User: How does a nanobody hold on to a mostly helical surface crowded with charged and polar side chains? The target is a DUF305 domain-containing protein from Falsirhodobacter sp. alg1.

Target sequence: MLIKKTTLAAVMTVLVASPVVAQSSMEHSGHMQGSMADHMDVMQTMMHSMDHLPSTGNADADFLLMMIPHHQSAIDMAKVELEQGEDPETREMAEKIISAQQDEITGMKAMLDRLGFEAPE

Starting nanobody: QVQLVESGGGLVQAGGSLRLSCAASGFTSDYYVVYWYRQAPGKEREWVAAIGMRRGIPRYADSVKGRFTISRDNAKNTVYLQMNSLKPEDTAVYYCNVIDLSDPDRLKKYWGQGTQVTVSA

A model of the two together, with the target as the first chain:
């Protein structure tokens, strides 16, 4: 990208790059780098999943429907740590988080089934 | 079933180079991380390097940074550890360790049999 100082006749219309074009297409992630960007992507995926959840009129079902994607996002963040982390103790914590929250998700899905509601995928 | 085969160990003089391979088979996806560990006689096993097969971001222990390079070949499901500027302190059995991140229910971990590296003064 090279925008000539003297002009800007084709301003920014264009192929531009003031960081703005690339940045605007990735606005949320574009301000984060490295593994922090990956964590933010996990959070975005969680929020997208939550947008599709029904309101059930049952407080127990509402809790379970929200907590399942919440737990899945924590698992996914811990997997980012296993892939990218360099500290063995932090990676061990990530493994413990994955194991515990996978068990909880299984239990929460079983509770939804018993209450007569479909678990999220 | 999943199998890991390390190869490429041997005897080399200080300052020399070796290239280790970890060939993995039996994985159903590329969502796994390969770790290299080493264990010298009378010492605890220590982490050396890691690379995730999907993203390919290498990580290194401080003791080998600048001397060792980890790389991957997804077509062959093989990870390489290029070891340059070897020192007698690098003498150890080197192990390939894989964590499969793709299983939604449990982390699955696999260990190779190890390959001996001996660096003579």
């Amino acid at each position: 990208m090279l925008i000539k100082k003297t002009t800007l006749a084709a301003v920014m219309t264009v192929l531009v790059a003031s960081p703005v074009v690339a940045q605007s297409s990735m606005e949320h992630s574009g301000h984060m780098q490295g593994s922090m960007a990956d964590h933010m992507d996990v959070m975005q995926t969680m929020m997208h999943s939550m947008d599709h959840l029904p309101s059930t009129g049952n407080a127990d079902a509402d809790f379970l429907l929200m907590m399942i994607p919440h737990h899945q996002s924590a698992i996914d963040m811990a997997k980012v740590e296993l892939e990218q982390g360099e500290d063995p103790e932090t990676r061990e914590m990530a493994e413990k988080i994955i194991s515990a929250q996978q068990d909880e998700i299984t239990g929460m899905k079983a509770m939804l089934d018993r209450l007569g509601f479909e678990a999220p995928e | 079933q999943v199998q890991l085969v390390e190869s490429g160990g041997g005897l080399v003089q200080a300052g020399g180079s070796l290239r280790l391979s970890c060939a993995a088979s039996g994985f159903t996806s590329d969502y796994y991380v390969v770790y290299w560990y080493r264990q010298a006689p009378g010492k605890e096993r220590e982490w050396v390097a890691a690379i995730g097969m999907r993203r390919g971001i290498p990580r290194y222990a401080d003791s080998v940074k600048g001397r060792f390079t980890i790389s991957r070949d997804n077509a062959k499901n093989t990870v390489y550890l290029q070891m340059n500027s070897l020192k007698p302190e690098d003498t150890a059995v080197y192990y390939c360790n894989v964590i499969d991140l793709s299983d939604p229910d449990r982390l699955k971990k696999y260990w190779g049999q190890g390959t001996q590296v001996t660096v003579s003064a």

Model: Polar groups give up water when buried, so they need well-placed partners, while exposed hydrocarbon needs a snug cover. At the start, the binder's CDR2 and framework meet target residues L82 to E86, and CDR3 lies over target K79, L82, E95 and I98. Numbering is sequential along each chain, not by an antibody scheme. All structures and effects here are computed, not measured in experiments.

User: What does P104K in the binder's CDR3 do?

Model: It is predicted to be helpful. The proline only grazes target Q102, whereas the lysine hydrogen-bonds to it through the backbone. Proline lacks an amide hydrogen and restricts the chain, so the benefit may come from freeing the backbone more than from adding charge. This candidate becomes the template, the design that further mutations build on.

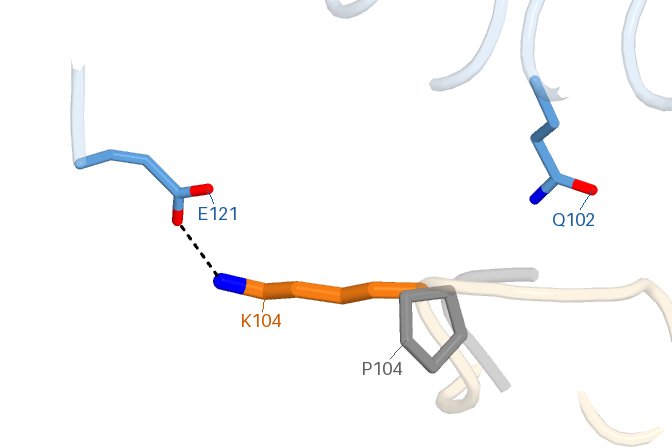
P104K near target Q102 and E121, with the old side chain gray, the new one orange and target residues blue. The close-ups each come from a single predicted structure, whose polar contacts are dashed; the text goes by what most predictions agree on, which may be fewer bonds.

User: And Y31R+R54Y+D103E, across all three CDRs?

Model: Predicted affinity is far lower. In the template, Y31 rests on target K79, R54 brushes target E83, and D103 lightly meets target K79 and Q102. The candidate has no reliable pose, so there are no new contacts to compare. Putting arginine near a lysine and removing one near a glutamate could both be unfavorable, but neither is tested alone. The template stays.

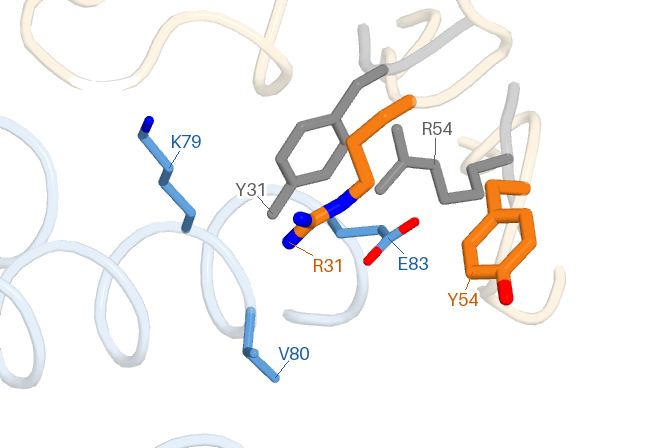
Y31R and R54Y with target K79, V80 and E83.

User: How about R59H+I99M+L107D?

Model: Computed binding drops sharply, and the set is discarded. R59 in CDR2 lies along target Q84, G85 and E86 and hydrogen-bonds to the backbone of Q84. In CDR3, I99 hardly reaches target E95, while L107 covers target L82, E95 and I98. No convincing complex emerges afterwards. An aspartate between hydrophobic residues and a glutamate is a plausible culprit, though the other mutations may contribute.

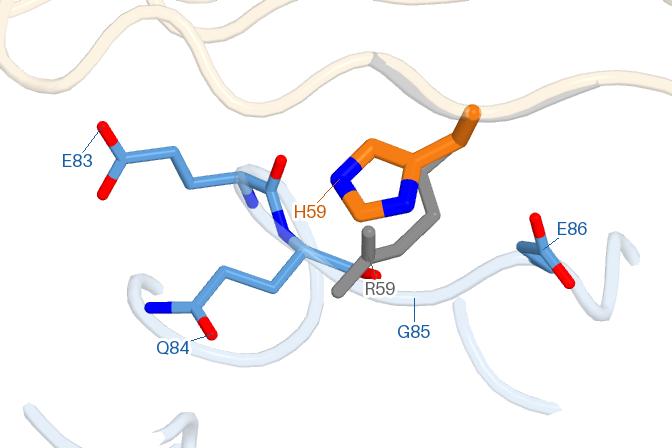
R59H, laid onto the template's pose, with target E83, Q84, G85 and E86.

User: What happens with G52S+R106G+L107I?

Model: The predicted effect is positive. G52 in CDR2 scarcely touches target E83, but serine sits against it and forms a hydrogen bond, as suits a hydroxyl beside a carboxylate. R106 only skims target Q102, and glycine lies lightly by target K79, I98 and Q102. Isoleucine at 107 keeps the leucine's hydrophobic contacts.

Nearby, binder R54 gains a salt bridge to target E83, and binder D103 a backbone hydrogen bond to target K79. Backbone hydrogen bonds from binder R55, Y60 and K104 to target E83, E86 and Q102, respectively, are lost. The credit cannot be divided, and all three mutations enter the template.

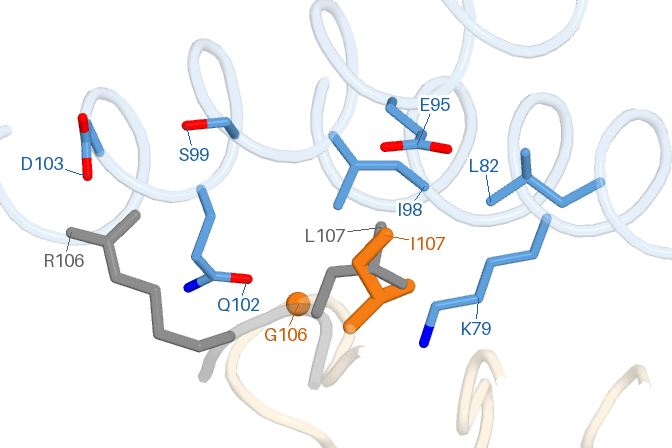
L107I and R106G among target K79, L82, E95, I98 and Q102.

User: What about G106L?

Model: Computed binding goes down. The glycine's light contacts with target K79, I98 and Q102 give way to a leucine with no lasting contact, although binder D105 now leans on target Q102. The loop may need a tight approach or a backbone shape that glycine allows. Glycine remains.

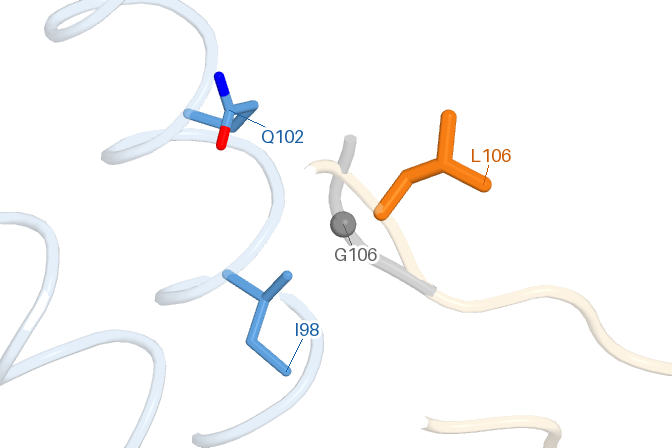
G106L beside target I98 and Q102.

User: And Y31G+Y35L+K109T?

Model: This set is predicted to be very harmful, and the nanobody docks differently. Y31 had been just touching target K79 and E83. Y35, at the end of CDR1, had hydrogen-bonded to the backbone of target L82 and lain against target R91, and binder K109 had a salt bridge to target E95. In the new pose, G31 grazes target E118, L35 rests on target T56 and T109 brushes target L53. Losing the tyrosine hydroxyl and the lysine charge may unmoor the binder, but their roles are not separated. The template is unchanged.

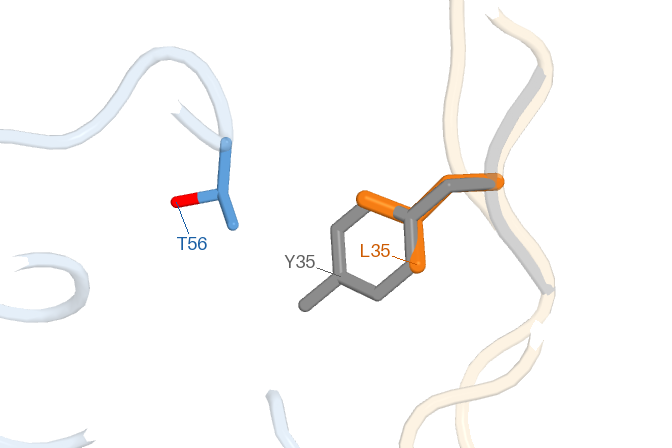
Y35L near target T56, with the old binder laid onto the new pose.

User: What does Y31N do alone?

Model: It is predicted to be harmless, with no real gain. The tyrosine's faint contacts with target K79 and E83 disappear, and asparagine finds no steady partner. Elsewhere, binder K104 picks up a backbone hydrogen bond to target Q72. The ring seems to contribute little here, and the template keeps Y31.

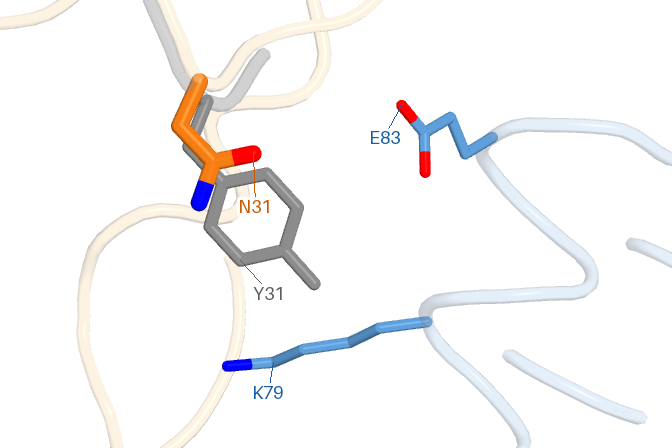
Y31N with target K79 and E83.

User: How does G106P fare?

Model: Predicted affinity is lower. Proline holds none of glycine's light contacts, and the losses spread: binder D103 gives up its backbone bond to target K79, I107 comes off target L82, and R55 no longer rests on target E83. Together with the leucine result, this suggests that a small, flexible residue lets CDR3 settle. G106 stays.

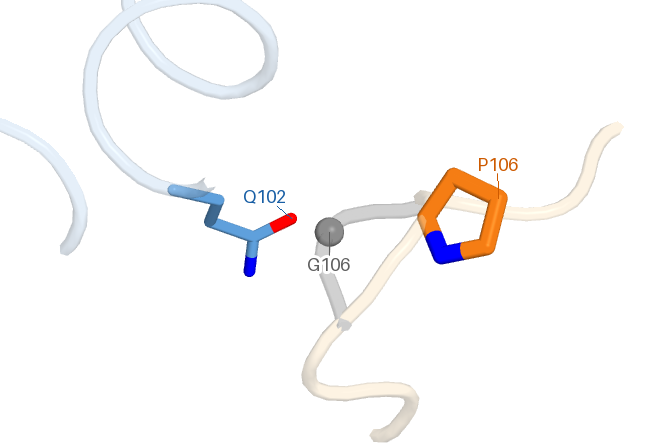
G106P near target Q102, with the old binder laid onto the new pose.

User: What about L101R in CDR3?

Model: The predicted effect is strongly negative. L101 nestles against target K79, L82 and E83, and has a backbone hydrogen bond to K79. With arginine, no pose is dependable. Despite the nearby glutamate, this spot probably wants hydrocarbon against the target's leucine and the stem of its lysine. Leucine is retained.

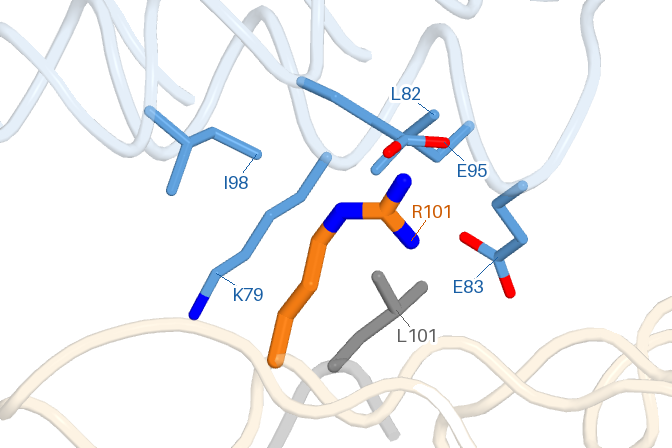
L101R, laid onto the template's pose, with target K79, L82, E83, E95 and I98.

User: And S52E+R55I+L101N?

Model: Computed binding falls steeply, leaving no trustworthy pose. The set removes the hydrogen bond from S52 to target E83, the salt bridges from R55 to target D38 and E83, and the hydrophobic side chain at 101. It would also put a glutamate next to target E83. Any of these could matter, and none is carried forward.

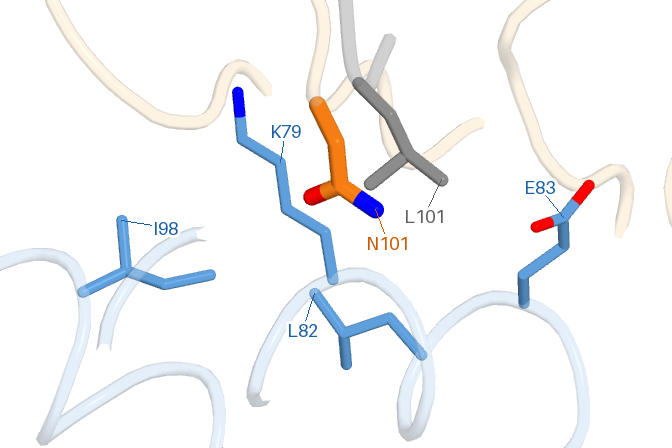
L101N, laid onto the template's pose, with target K79, L82, E83 and I98.

User: What does Y31W give?

Model: It is predicted to be harmful. Tyrosine skims target K79 and E83, while tryptophan skims only E83. That small difference does not explain the result, especially as asparagine loses both at no predicted cost. The larger ring may simply be awkward to accommodate. Y31 stays.

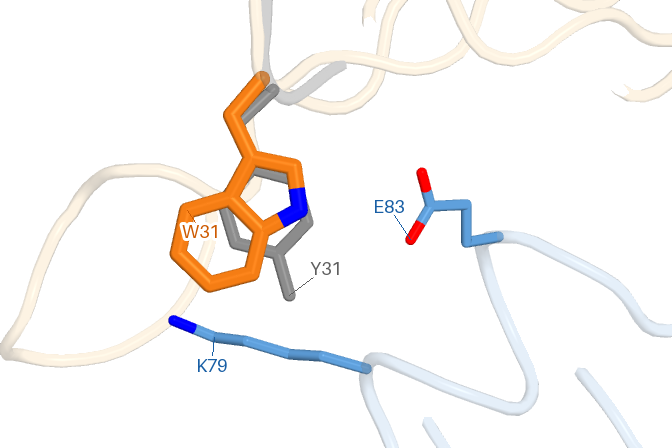
Y31W next to target K79 and E83.

User: How about D105Y in CDR3?

Model: Predicted affinity is higher. The aspartate merely brushes target Q102, whereas tyrosine hydrogen-bonds to the target's K109. Its neighbor, binder K104, now lies against target Q72, with a backbone hydrogen bond to it, and also bonds to the backbone of target E121. The long, rigid side chain probably brings a polar group within reach of a new partner. Y105 joins the template.

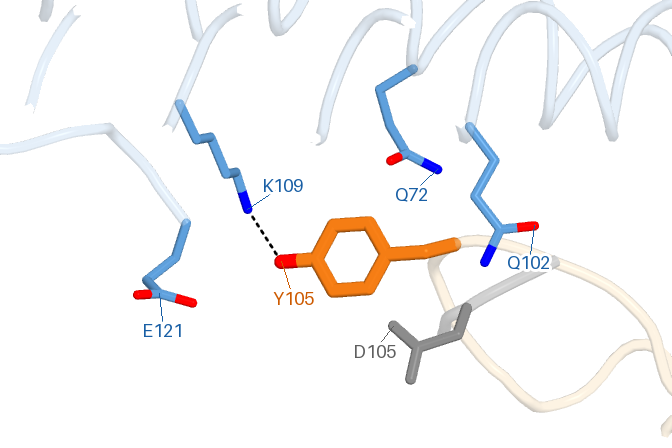
D105Y with target Q72, Q102, K109 and E121.

User: And Y105E?

Model: The predicted effect is negative. The hydrogen bond to target K109 goes, and glutamate only grazes target Q102, much as aspartate did. Binder R55 gains a salt bridge to target E83, without making up the difference. An acid might seem a natural partner for lysine, but neither acid engages it, so reach and shape appear to count more than charge. Tyrosine remains.

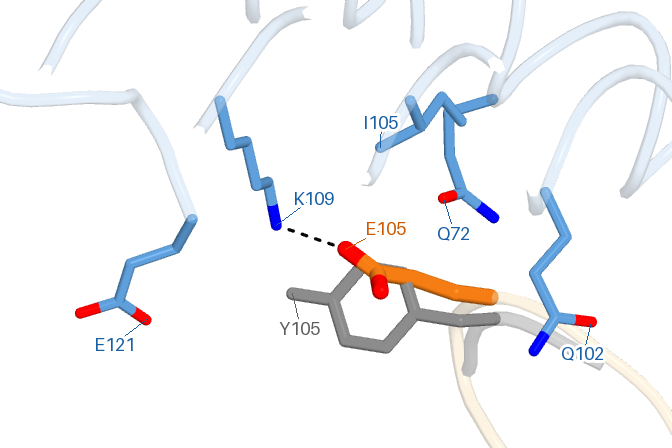
Y105E with target Q72, Q102, I105, K109 and E121.

User: What happens with S52Y?

Model: Predicted affinity is much lower. Serine fits against target E83 and hydrogen-bonds to it, while the tyrosine candidate yields no credible pose. Both carry a hydroxyl, and the earlier glycine allowed docking, so bulk is the likely problem. S52 is kept.

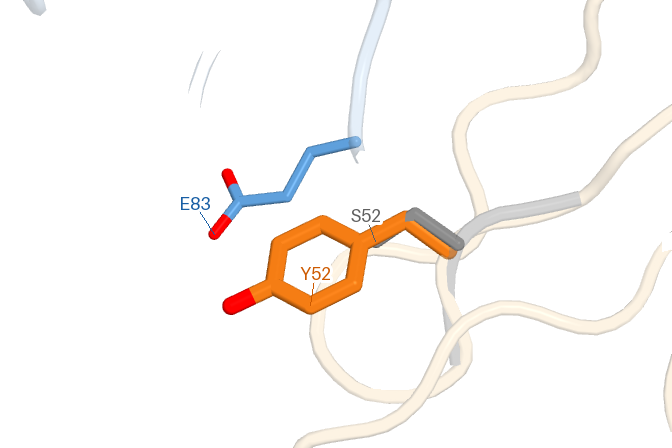
S52Y beside target E83.

User: And I57R+R59Q+I107Y?

Model: Computed binding goes down. In CDR2, I57 rests on target Q84, and arginine hydrogen-bonds to it instead. R59 spans target Q84 to E86, while glutamine keeps Q84 and E86 and bonds to the backbone of target E83. I107 covers target L82 and E95, whereas tyrosine leaves L82, bonds to E95 and lies on target I98.

Elsewhere, binder R55 gains a salt bridge to target E83, I99 meets target L82 and Y105 meets target I105, while binder K109 stops pressing on target E95. The contacts give no clear cause, though new hydrogen bonds may not repay the cost of shedding water. The template stands.

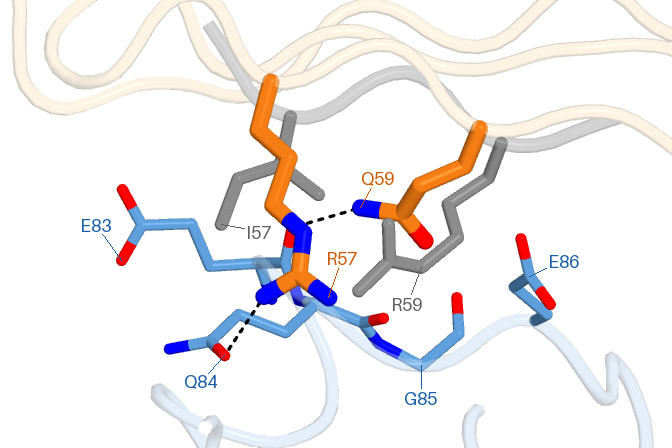
R59Q and I57R with target E83, Q84, G85 and E86.

User: Which design is best overall, and what does this target want?

Model: The best carries G52S+P104K+D105Y+R106G+L107I. Its predicted affinity is far higher than the starting nanobody's, and its modelled interface is moderately confident.

Final sequence: QVQLVESGGGLVQAGGSLRLSCAASGFTSDYYVVYWYRQAPGKEREWVAAISMRRGIPRYADSVKGRFTISRDNAKNTVYLQMNSLKPEDTAVYYCNVIDLSDKYGIKKYWGQGTQVTVSA

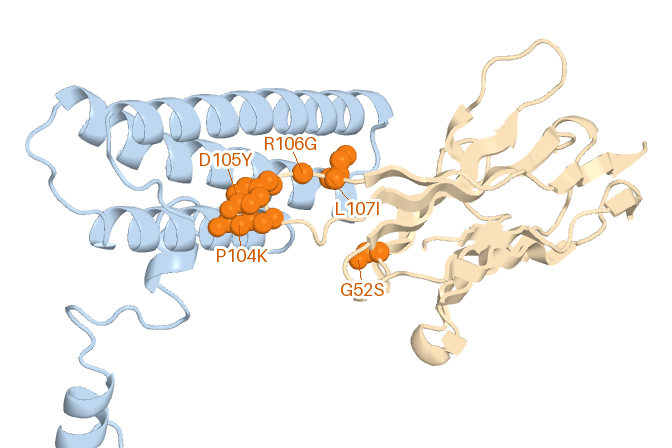
The whole final complex, with the target pale blue, the binder pale orange and side chains that differ from the start as orange spheres.

The predictions favor aliphatic side chains at binder 101 and 107 over target L82, and a small hydroxyl at 52 facing target E83. In CDR3, they prefer lysine to proline at 104, tyrosine at 105 to reach target K109, and glycine at 106, whose backbone bonds to target K79 in the final model.

Binder R54, R55, K65 and K109 pair with target E83, D38, E86 and E95, respectively. Binder Y35 bonds to the backbone of target L82, and W47, I57 and R59 cover the region around the target's 85–86 loop. These look worth keeping, although none is tested alone.

The predictions argue against arginine at 101, a bulky ring at 52, acids at 105, leucine or proline at 106, and tryptophan at 31. Here, added charge or hydrogen bonding appears to help only when the side chain also fits.